Interviewer: How does a binder grip a surface where exposed rings and a proline sit among acidic side chains? That is the problem at this site on the DUF7716 domain-containing protein from Cystobacterineae.

The target is: MDKLLSLGEVLVHINECHWEDFLYAEGRPPWTVETRCVVIERDPYSDELPEAAKALSLVPVLQVSDVKSVVRNAKQQRPDVSTEDLVRALTFYFQKDAYIDFGLES

The starting 66-residue minibinder is: MLYFDARKRGKTYIVVVFDENGERLATFWYRSRERVRRKFPPYYDGKDDELVLYLLDKRVVERLAQ

Predicted starting complex, target first:
């Protein structure tokens, strides 16, 4: 079943998500902890959004496999990383195609 | 032995992996050719917008799914 979640919930619980699924979210980057999203299967041979994503006007973000990598990288830098910083890491990864470096923030 | 279909769709690189019986085993979405090459380096030599079919070891696919 397609469950509407907040982006913060998805990132905190990303290890419970199936790696092959795809993350869809409302709006454009930068996202927030409250950004509405779903994690669902994506058909590699279709250009159409899944019905749940269309119904909520969501757009494709990243495959869960990539989201897991972002979260893993963030936690390697800061074991107690905040949910807000997880969202920043995801946004950075999406926009820059690279992992955020929390040590460069001033 | 496994096979994969790699293609570019817009700015996204899609790789679909099949088993010996032609059943889909896994699908990956990448945002750059370099990421596909890093994950599939022995087997990816395709050009944009072309279908490329290569053989893969099942253990490689399992590692890519982590």
């Amino acid at each position: 079943m397609d469950k509407l979640l907040s982006l913060g919930e998805v990132l905190v619980h990303i290890n419970e998500c199936h790696w092959e699924d795809f993350l869809y979210a409302e709006g454009r980057p930068p996202w927030t902890v409250e950004t509405r999203c779903v994690v669902i299967e994506r058909d590699p041979y279709s250009d159409e959004l899944p019905e749940a994503a269309k119904a909520l006007s969501l757009v494709p973000v990243l495959q869960v496999s990539d989201v897991k990598s972002v979260v893993r990288n963030a936690k390697q830098q800061r074991p107690d990383v905040s949910t807000e910083d997880l969202v920043r890491a995801l946004t950075f990864y999406f926009q820059k195609d690279a992992y955020i470096d929390f040590g460069l923030e001033s | 032995m496994l096979y994969f279909d790699a293609r570019k769709r817009g700015k996204t690189y899609i790789v679909v992996v099949f088993d010996e019986n032609g059943e889909r085993l896994a699908t990956f979405w990448y945002r750059s050719r370099e990421r596909v090459r890093r994950k599939f380096p022995p087997y990816y030599d395709g050009k944009d917008d072309e279908l490329v079919l290569y053989l893969l070891d099942k253990r490689v696919v399992e590692r890519l799914a982590q």

Designer: It has to cover nonpolar groups while leaving charged ones either solvated or paired. Every structure and change in binding here is computed, not measured.

Interviewer: So if I introduce W29Y/R63E/A65L into the binder, does binding go down?

Designer: Yes, it is predicted to drop. Binder Trp29 originally lies against target Phe22, Arg42, Pro44 and Gln63. Binder Ala65 touches target Trp19, while binder Arg63 has no steady partner. The variant has no reliable pose, and no single mutation can be blamed.

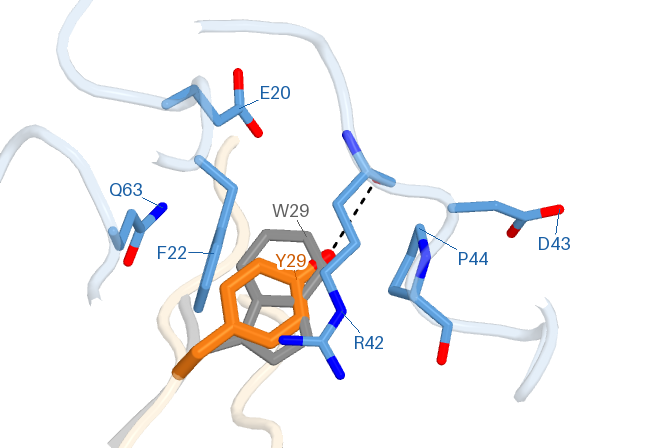
W29Y is shown near target Phe22, Arg42 and Pro44, with the old side chain gray, the new one orange and target residues blue. Dashes in these pictures mark polar contacts in a single prediction; the text follows the consensus of the predictions, so the two can differ.

Interviewer: Is A26P/F28N an upgrade over the starting design?

Designer: No, it's a large predicted downgrade. Binder Ala26 and Phe28 both rest on target Trp19, and the variant cannot be placed with confidence. Proline may distort their strand, while asparagine gives up an aromatic surface.

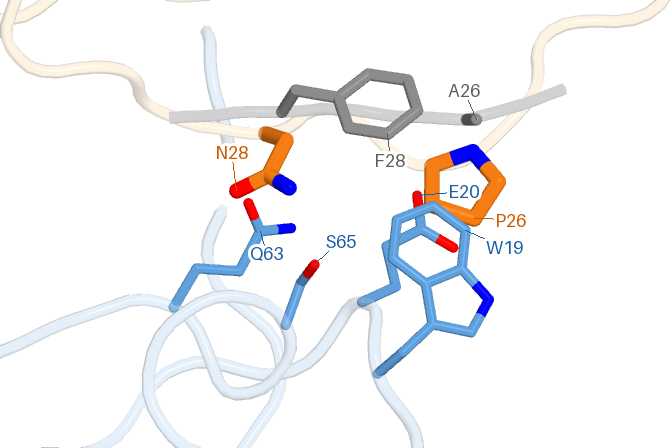
A26P/F28N is laid onto the earlier pose beside target Trp19, Glu20 and Gln63.

Interviewer: Describe the binding consequence of Y30F.

Designer: Improvement, as modelled. Binder position 30 loses a hydroxyl but has no steady target contact either way. Binder Arg9 gains a hydrogen bond to the backbone of target Ser46 while some other contacts disappear, so the interface offers no clear explanation. Y30F enters the working design, the basis for what follows.

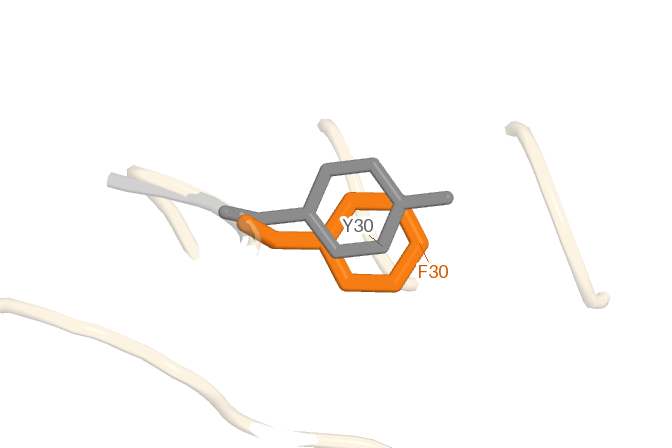
Y30F is shown with no target residue close enough to draw.

Interviewer: Rate R24I/W29M/R31Y as positive, negative or null for affinity.

Designer: Strongly negative, by prediction, with no dependable pose. Besides the Trp29 ring, the binder gives up Arg24 and Arg31, which form salt bridges with target Glu20 and Asp97 respectively. Lost packing and lost charge pairing could both contribute.

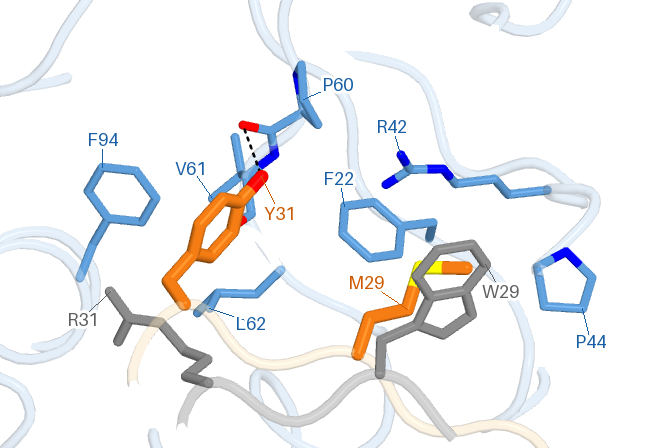
W29M and R31Y are shown with target Phe22, Pro44, Leu62 and Phe94.

Interviewer: I'm thinking about R9E/R31S/S32F. Worth it?

Designer: Probably not; binding is predicted to fall. At binder position 9, a salt bridge to target Asp47 becomes a meeting of like charges. Binder Ser31 hydrogen-bonds to target Asp66 but loses arginine's hold on target Leu62, Tyr93, Phe94 and Asp97. Binder Phe32 now leans on that Asp97, apparently too little compensation.

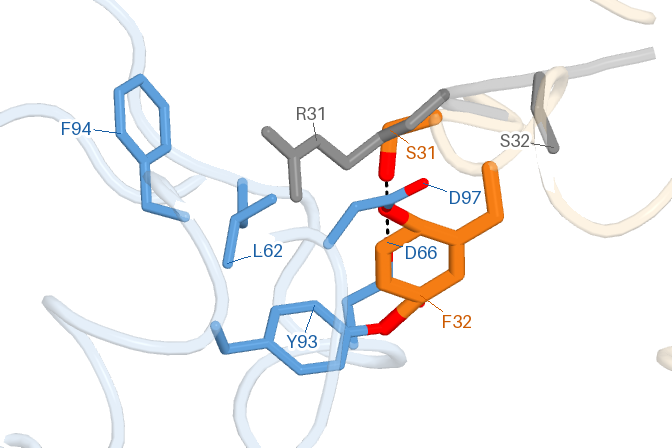
R31S and S32F are shown with target Asp66, Phe94 and Asp97.

Interviewer: If I introduce R35Y, does binding go down?

Designer: Yes, the prediction drops. Binder Tyr35 still lies against target Tyr93, but arginine's hydrogen bond to it and salt bridge to target Asp97 are gone. Although binder Arg38 picks up that aspartate's backbone, a ring seems a poor substitute for those polar contacts.

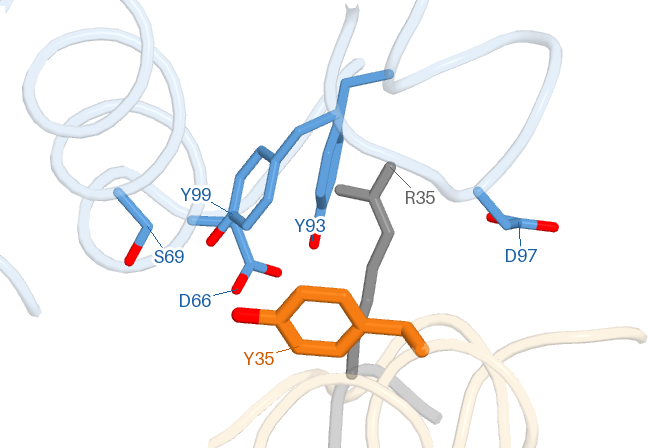
R35Y is shown near target Tyr93 and Asp97, with the old binder laid onto the new pose.

Interviewer: Is R7D/V16R/R35Q an upgrade over the working design?

Designer: No, it's a steep computed downgrade, without a trustworthy pose. Beforehand, binder Arg7 hydrogen-bonds to the backbone of target Pro44, binder Val16 covers target Pro44 and Tyr45, and binder Arg35 pairs with target Asp97. All three positions change charge together, so their effects cannot be separated.

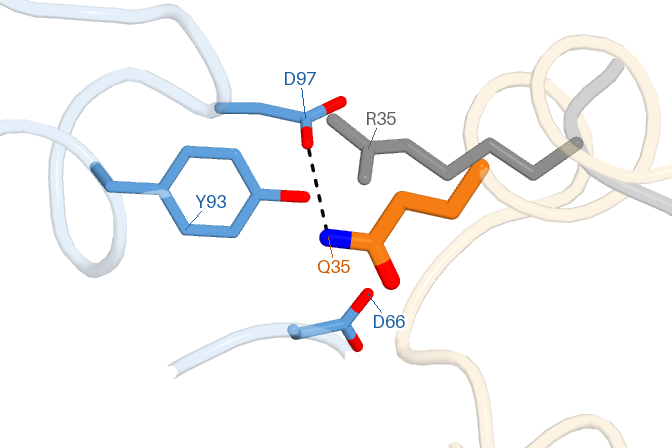
R35Q is shown with target Asp66, Tyr93 and Asp97.

Interviewer: Give me a verdict on W29Y/R35F.

Designer: Decline, and a large one is predicted. No convincing complex emerges. Tyrosine may fill binder Trp29's space poorly, and phenylalanine at binder position 35 cannot supply arginine's polar bonds to target Tyr93 and Asp97.

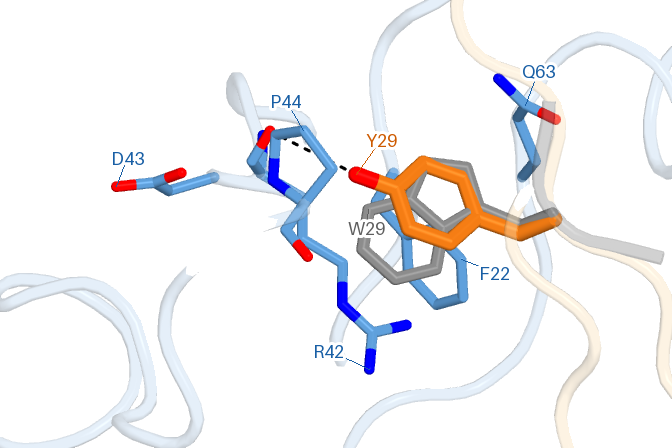
W29Y is shown among target Phe22, Arg42, Pro44 and Gln63.

Interviewer: Is V16H positive, negative or null for affinity?

Designer: Negative, the prediction says. Binder His16 covers target Pro44 and Tyr45 as valine does, but its neighbours shift. Binder Asp5 loses its hydrogen bond to target Tyr45, and binder Ile14 leaves target Pro44. Gains elsewhere, including binder Arg24 against target Tyr45, apparently don't compensate.

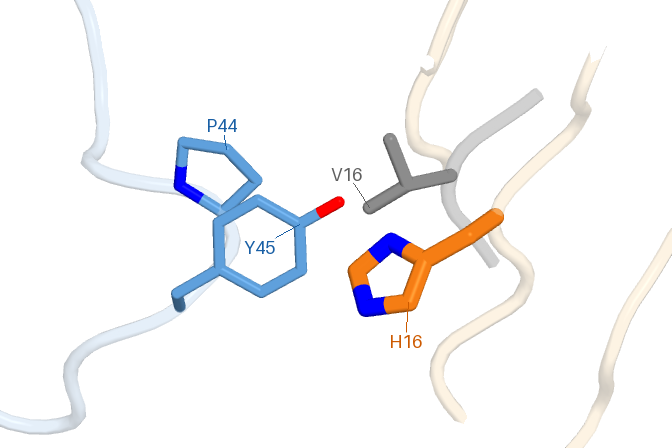
V16H is shown beside target Pro44 and Tyr45.

Interviewer: What about V16H/R35Q together? Worth it?

Designer: Probably, yes. A gain in binding is predicted. Binder His16 again covers target Pro44 and Tyr45, while binder Gln35 hydrogen-bonds to target Tyr93 and Asp97. The salt bridges from binder positions 31 and 35 to that aspartate go, but binder Lys39 forms one with target Asp66.

Since V16H alone fares worse, R35Q makes the difference in this background. Glutamine may suit the spot because it keeps polar contacts with a shorter reach. Both mutations join the working design.

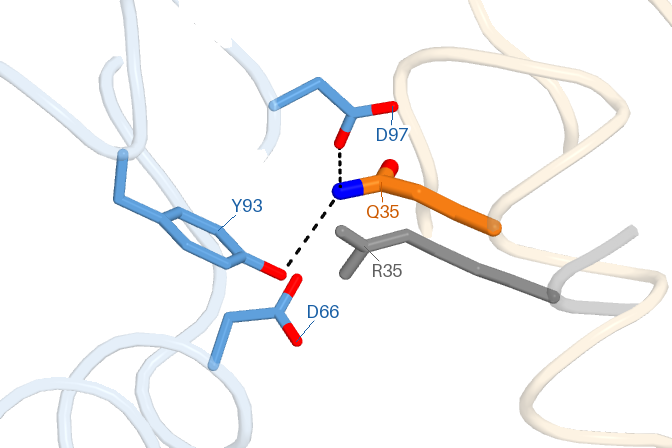
R35Q is shown beside target Asp66, Tyr93 and Asp97.

Interviewer: So if I introduce W29F/A65L, does binding go down?

Designer: Yes, it is expected to drop sharply, and the pose becomes uncertain. The binder has a smaller ring to offer target Phe22 and Pro44, and more bulk where alanine meets target Trp19. Either could be responsible.

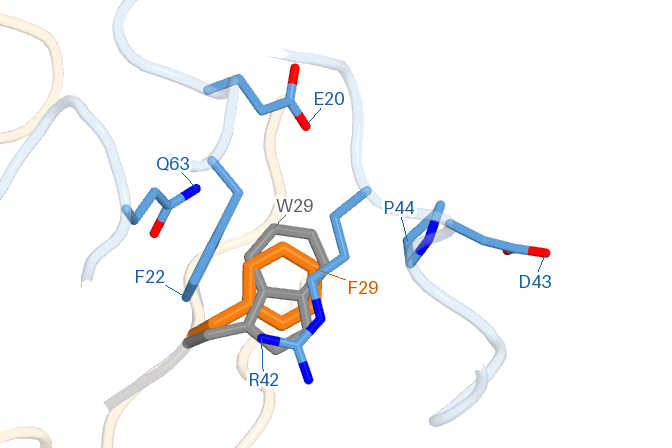
W29F is shown with target Phe22, Arg42, Pro44 and Gln63.

Interviewer: Would R24N/R31Q be an upgrade?

Designer: No, a major predicted downgrade, with no reliable placement. In the working design, binder Arg24 pairs with target Glu20 and lies along target Pro44 and Tyr45. Binder Arg31 reaches the backbone of target Tyr93 and Phe94. The amides remain polar, so length or charge probably matters at one or both positions.

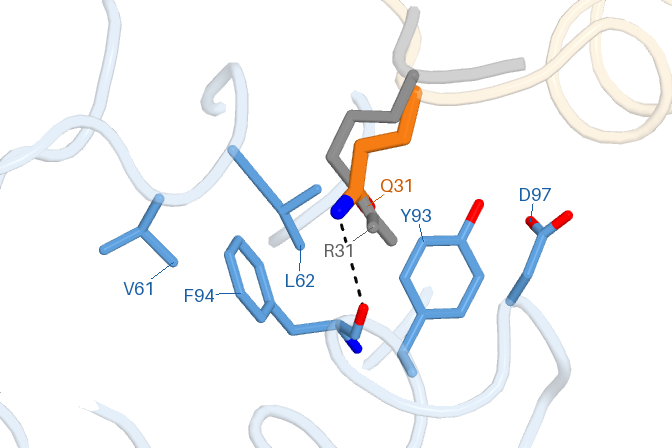
R31Q is shown with target Leu62, Tyr93, Phe94 and Asp97.

Interviewer: Sum up K47D/A65L.

Designer: Decline, predicted to be large. Binder Leu65 keeps touching target Trp19 and adds a backbone hydrogen bond to it, but binder Leu64 loses its backbone bond to target Ser65. Binder position 47 has no steady contact either way, though turning it negative may be unfavourable near an acidic target. The contacts don't settle the cause.

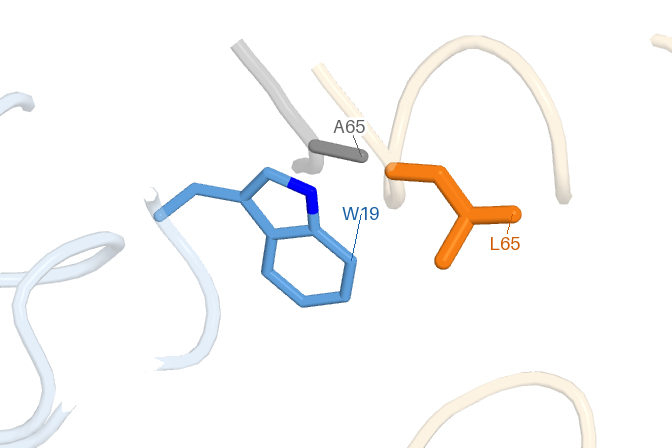
A65L is shown beside target Trp19.

Interviewer: How do you rate R24L/W29V/A65F for affinity?

Designer: Strongly negative, as computed, and no pose is credible. Leucine cannot keep binder Arg24's salt bridge to target Glu20, valine offers much less surface than binder Trp29, and phenylalanine may crowd target Trp19. Hydrophobicity alone seems insufficient.

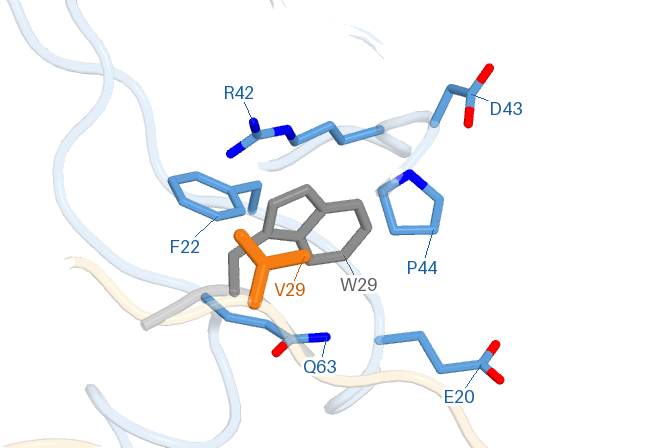
W29V is shown among target Phe22, Arg42, Pro44 and Gln63.

Interviewer: I'm considering R24A/F28Y/Q35Y. Worth it?

Designer: Probably not; binding is predicted to fall a long way, with no settled pose. The binder loses the arginine that pairs with target Glu20, adds a hydroxyl to the ring against target Trp19, and puts a bulky ring by target Tyr93 and Asp97. Their shares of the loss are unknown.

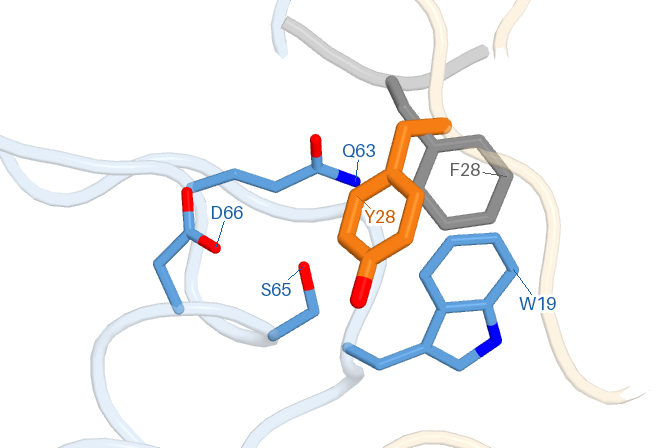
F28Y is shown with target Trp19, Gln63, Ser65 and Asp66.

Interviewer: If I introduce H16V/W29F, does binding go down?

Designer: Yes, modelled binding drops. Both binder positions keep their target partners, and binder Arg31 regains its salt bridge to target Asp97, though binder Gln35 lets go of that residue. Phenylalanine may cover the same partners less fully than tryptophan, but the return to valine prevents a clean comparison.

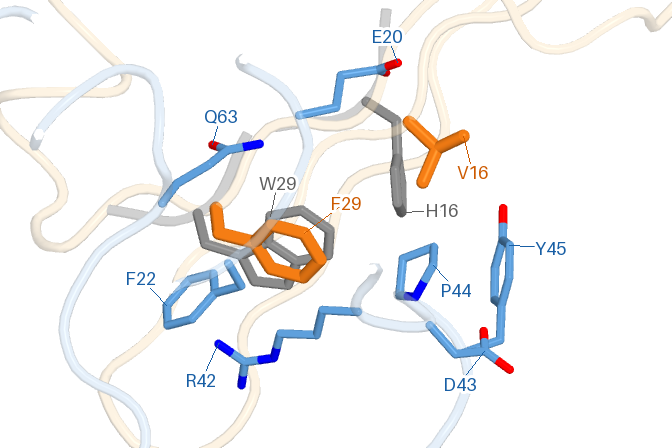
H16V/W29F is shown with target Phe22, Pro44, Tyr45 and Gln63.

Interviewer: Is A26R/S32T/A65L an upgrade over the working design?

Designer: No, it's a large downgrade in the prediction, which finds no firm pose. Binder Ala26 and Ala65 both touch target Trp19, where larger side chains may not fit. Threonine might also disturb binder Ser32's hydrogen bond to target Asp97.

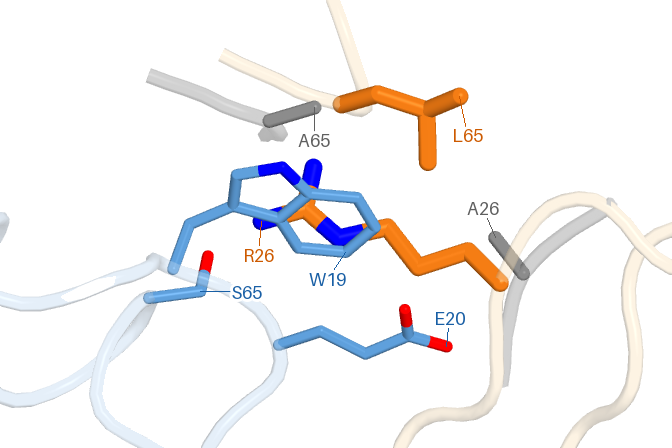
A26R and A65L are laid onto the earlier pose near target Trp19, Glu20 and Ser65.

Interviewer: A verdict on the binding consequence of D5H?

Designer: Decline, as predicted. Neither aspartate nor histidine at binder position 5 makes a steady target contact in this background, so the contacts leave it unexplained.

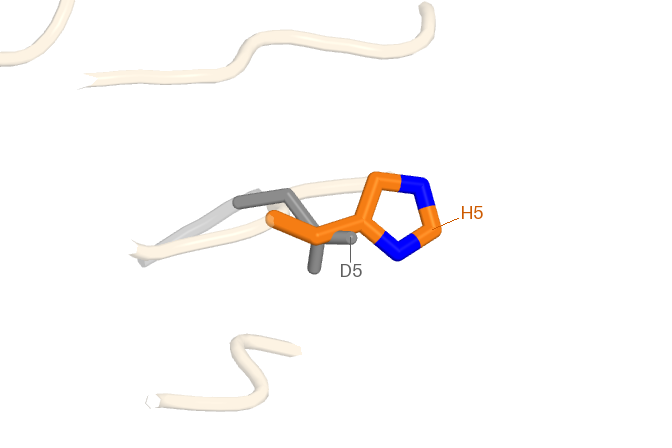
D5H is shown with no target residue near enough to draw.

Interviewer: Rate K11E/I14V/L51G as positive, negative or null.

Designer: Positive, going by the prediction. Binder Val14 only grazes target Pro44, where isoleucine has no steady contact, and binder loop positions 11 and 51 have no steady partner before or after. An effect on the binder's own fold is possible, but the contacts give no explanation. All three mutations are kept.

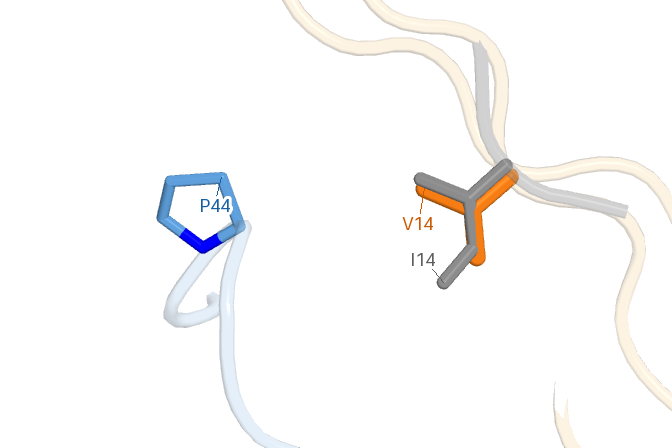
I14V is shown beside target Pro44.

Interviewer: Which design comes out best overall?

Designer: The one carrying K11E/I14V/V16H/Y30F/R35Q/L51G. It is predicted to bind far better than the start, with a confidently modelled interface.

Its sequence is: MLYFDARKRGETYVVHVFDENGERLATFWFRSREQVRRKFPPYYDGKDDEGVLYLLDKRVVERLAQ

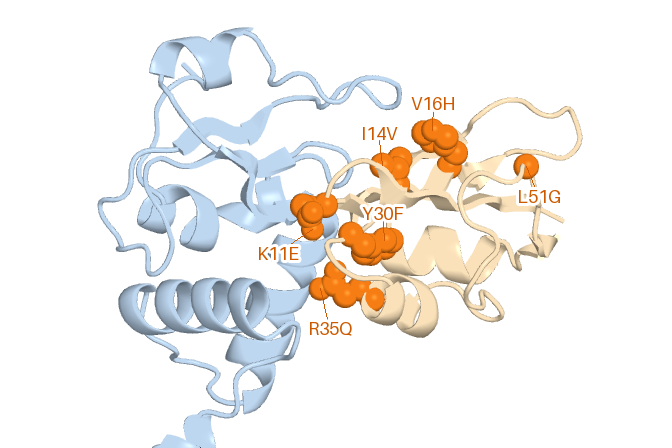
The whole final complex is shown with the target pale blue, the binder pale orange and side chains that differ from the start as orange spheres.

Interviewer: So what does this target want from a binder?

Designer: The predictions favour a binder strand held by backbone hydrogen bonds, from binder Thr27 to target Glu20 and Gln63, and from binder Trp29 to that same glutamine. The broad tryptophan ring also covers target Phe22, Arg42 and Pro44. Target Trp19 is met by the binder's aromatic Phe28 and small Ala26 and Ala65.

Around that centre, they favour long, positive side chains: binder Arg9, Arg24 and Lys39 pair with target Asp47, Glu20 and Asp66 respectively, and binder Arg31 reaches the backbone of target Phe94. Neutral binder Gln35 at target Asp97 is favoured in combination with binder His16 over target Pro44 and Tyr45.

They argue against shrinking binder Trp29, replacing those arginines, putting an aromatic ring at binder position 35 or enlarging the alanines beside target Trp19. Most of those warnings come from combined mutations, with only R35Y standing alone. Positions without a steady target contact deserve attention too, since they can move predicted binding in either direction.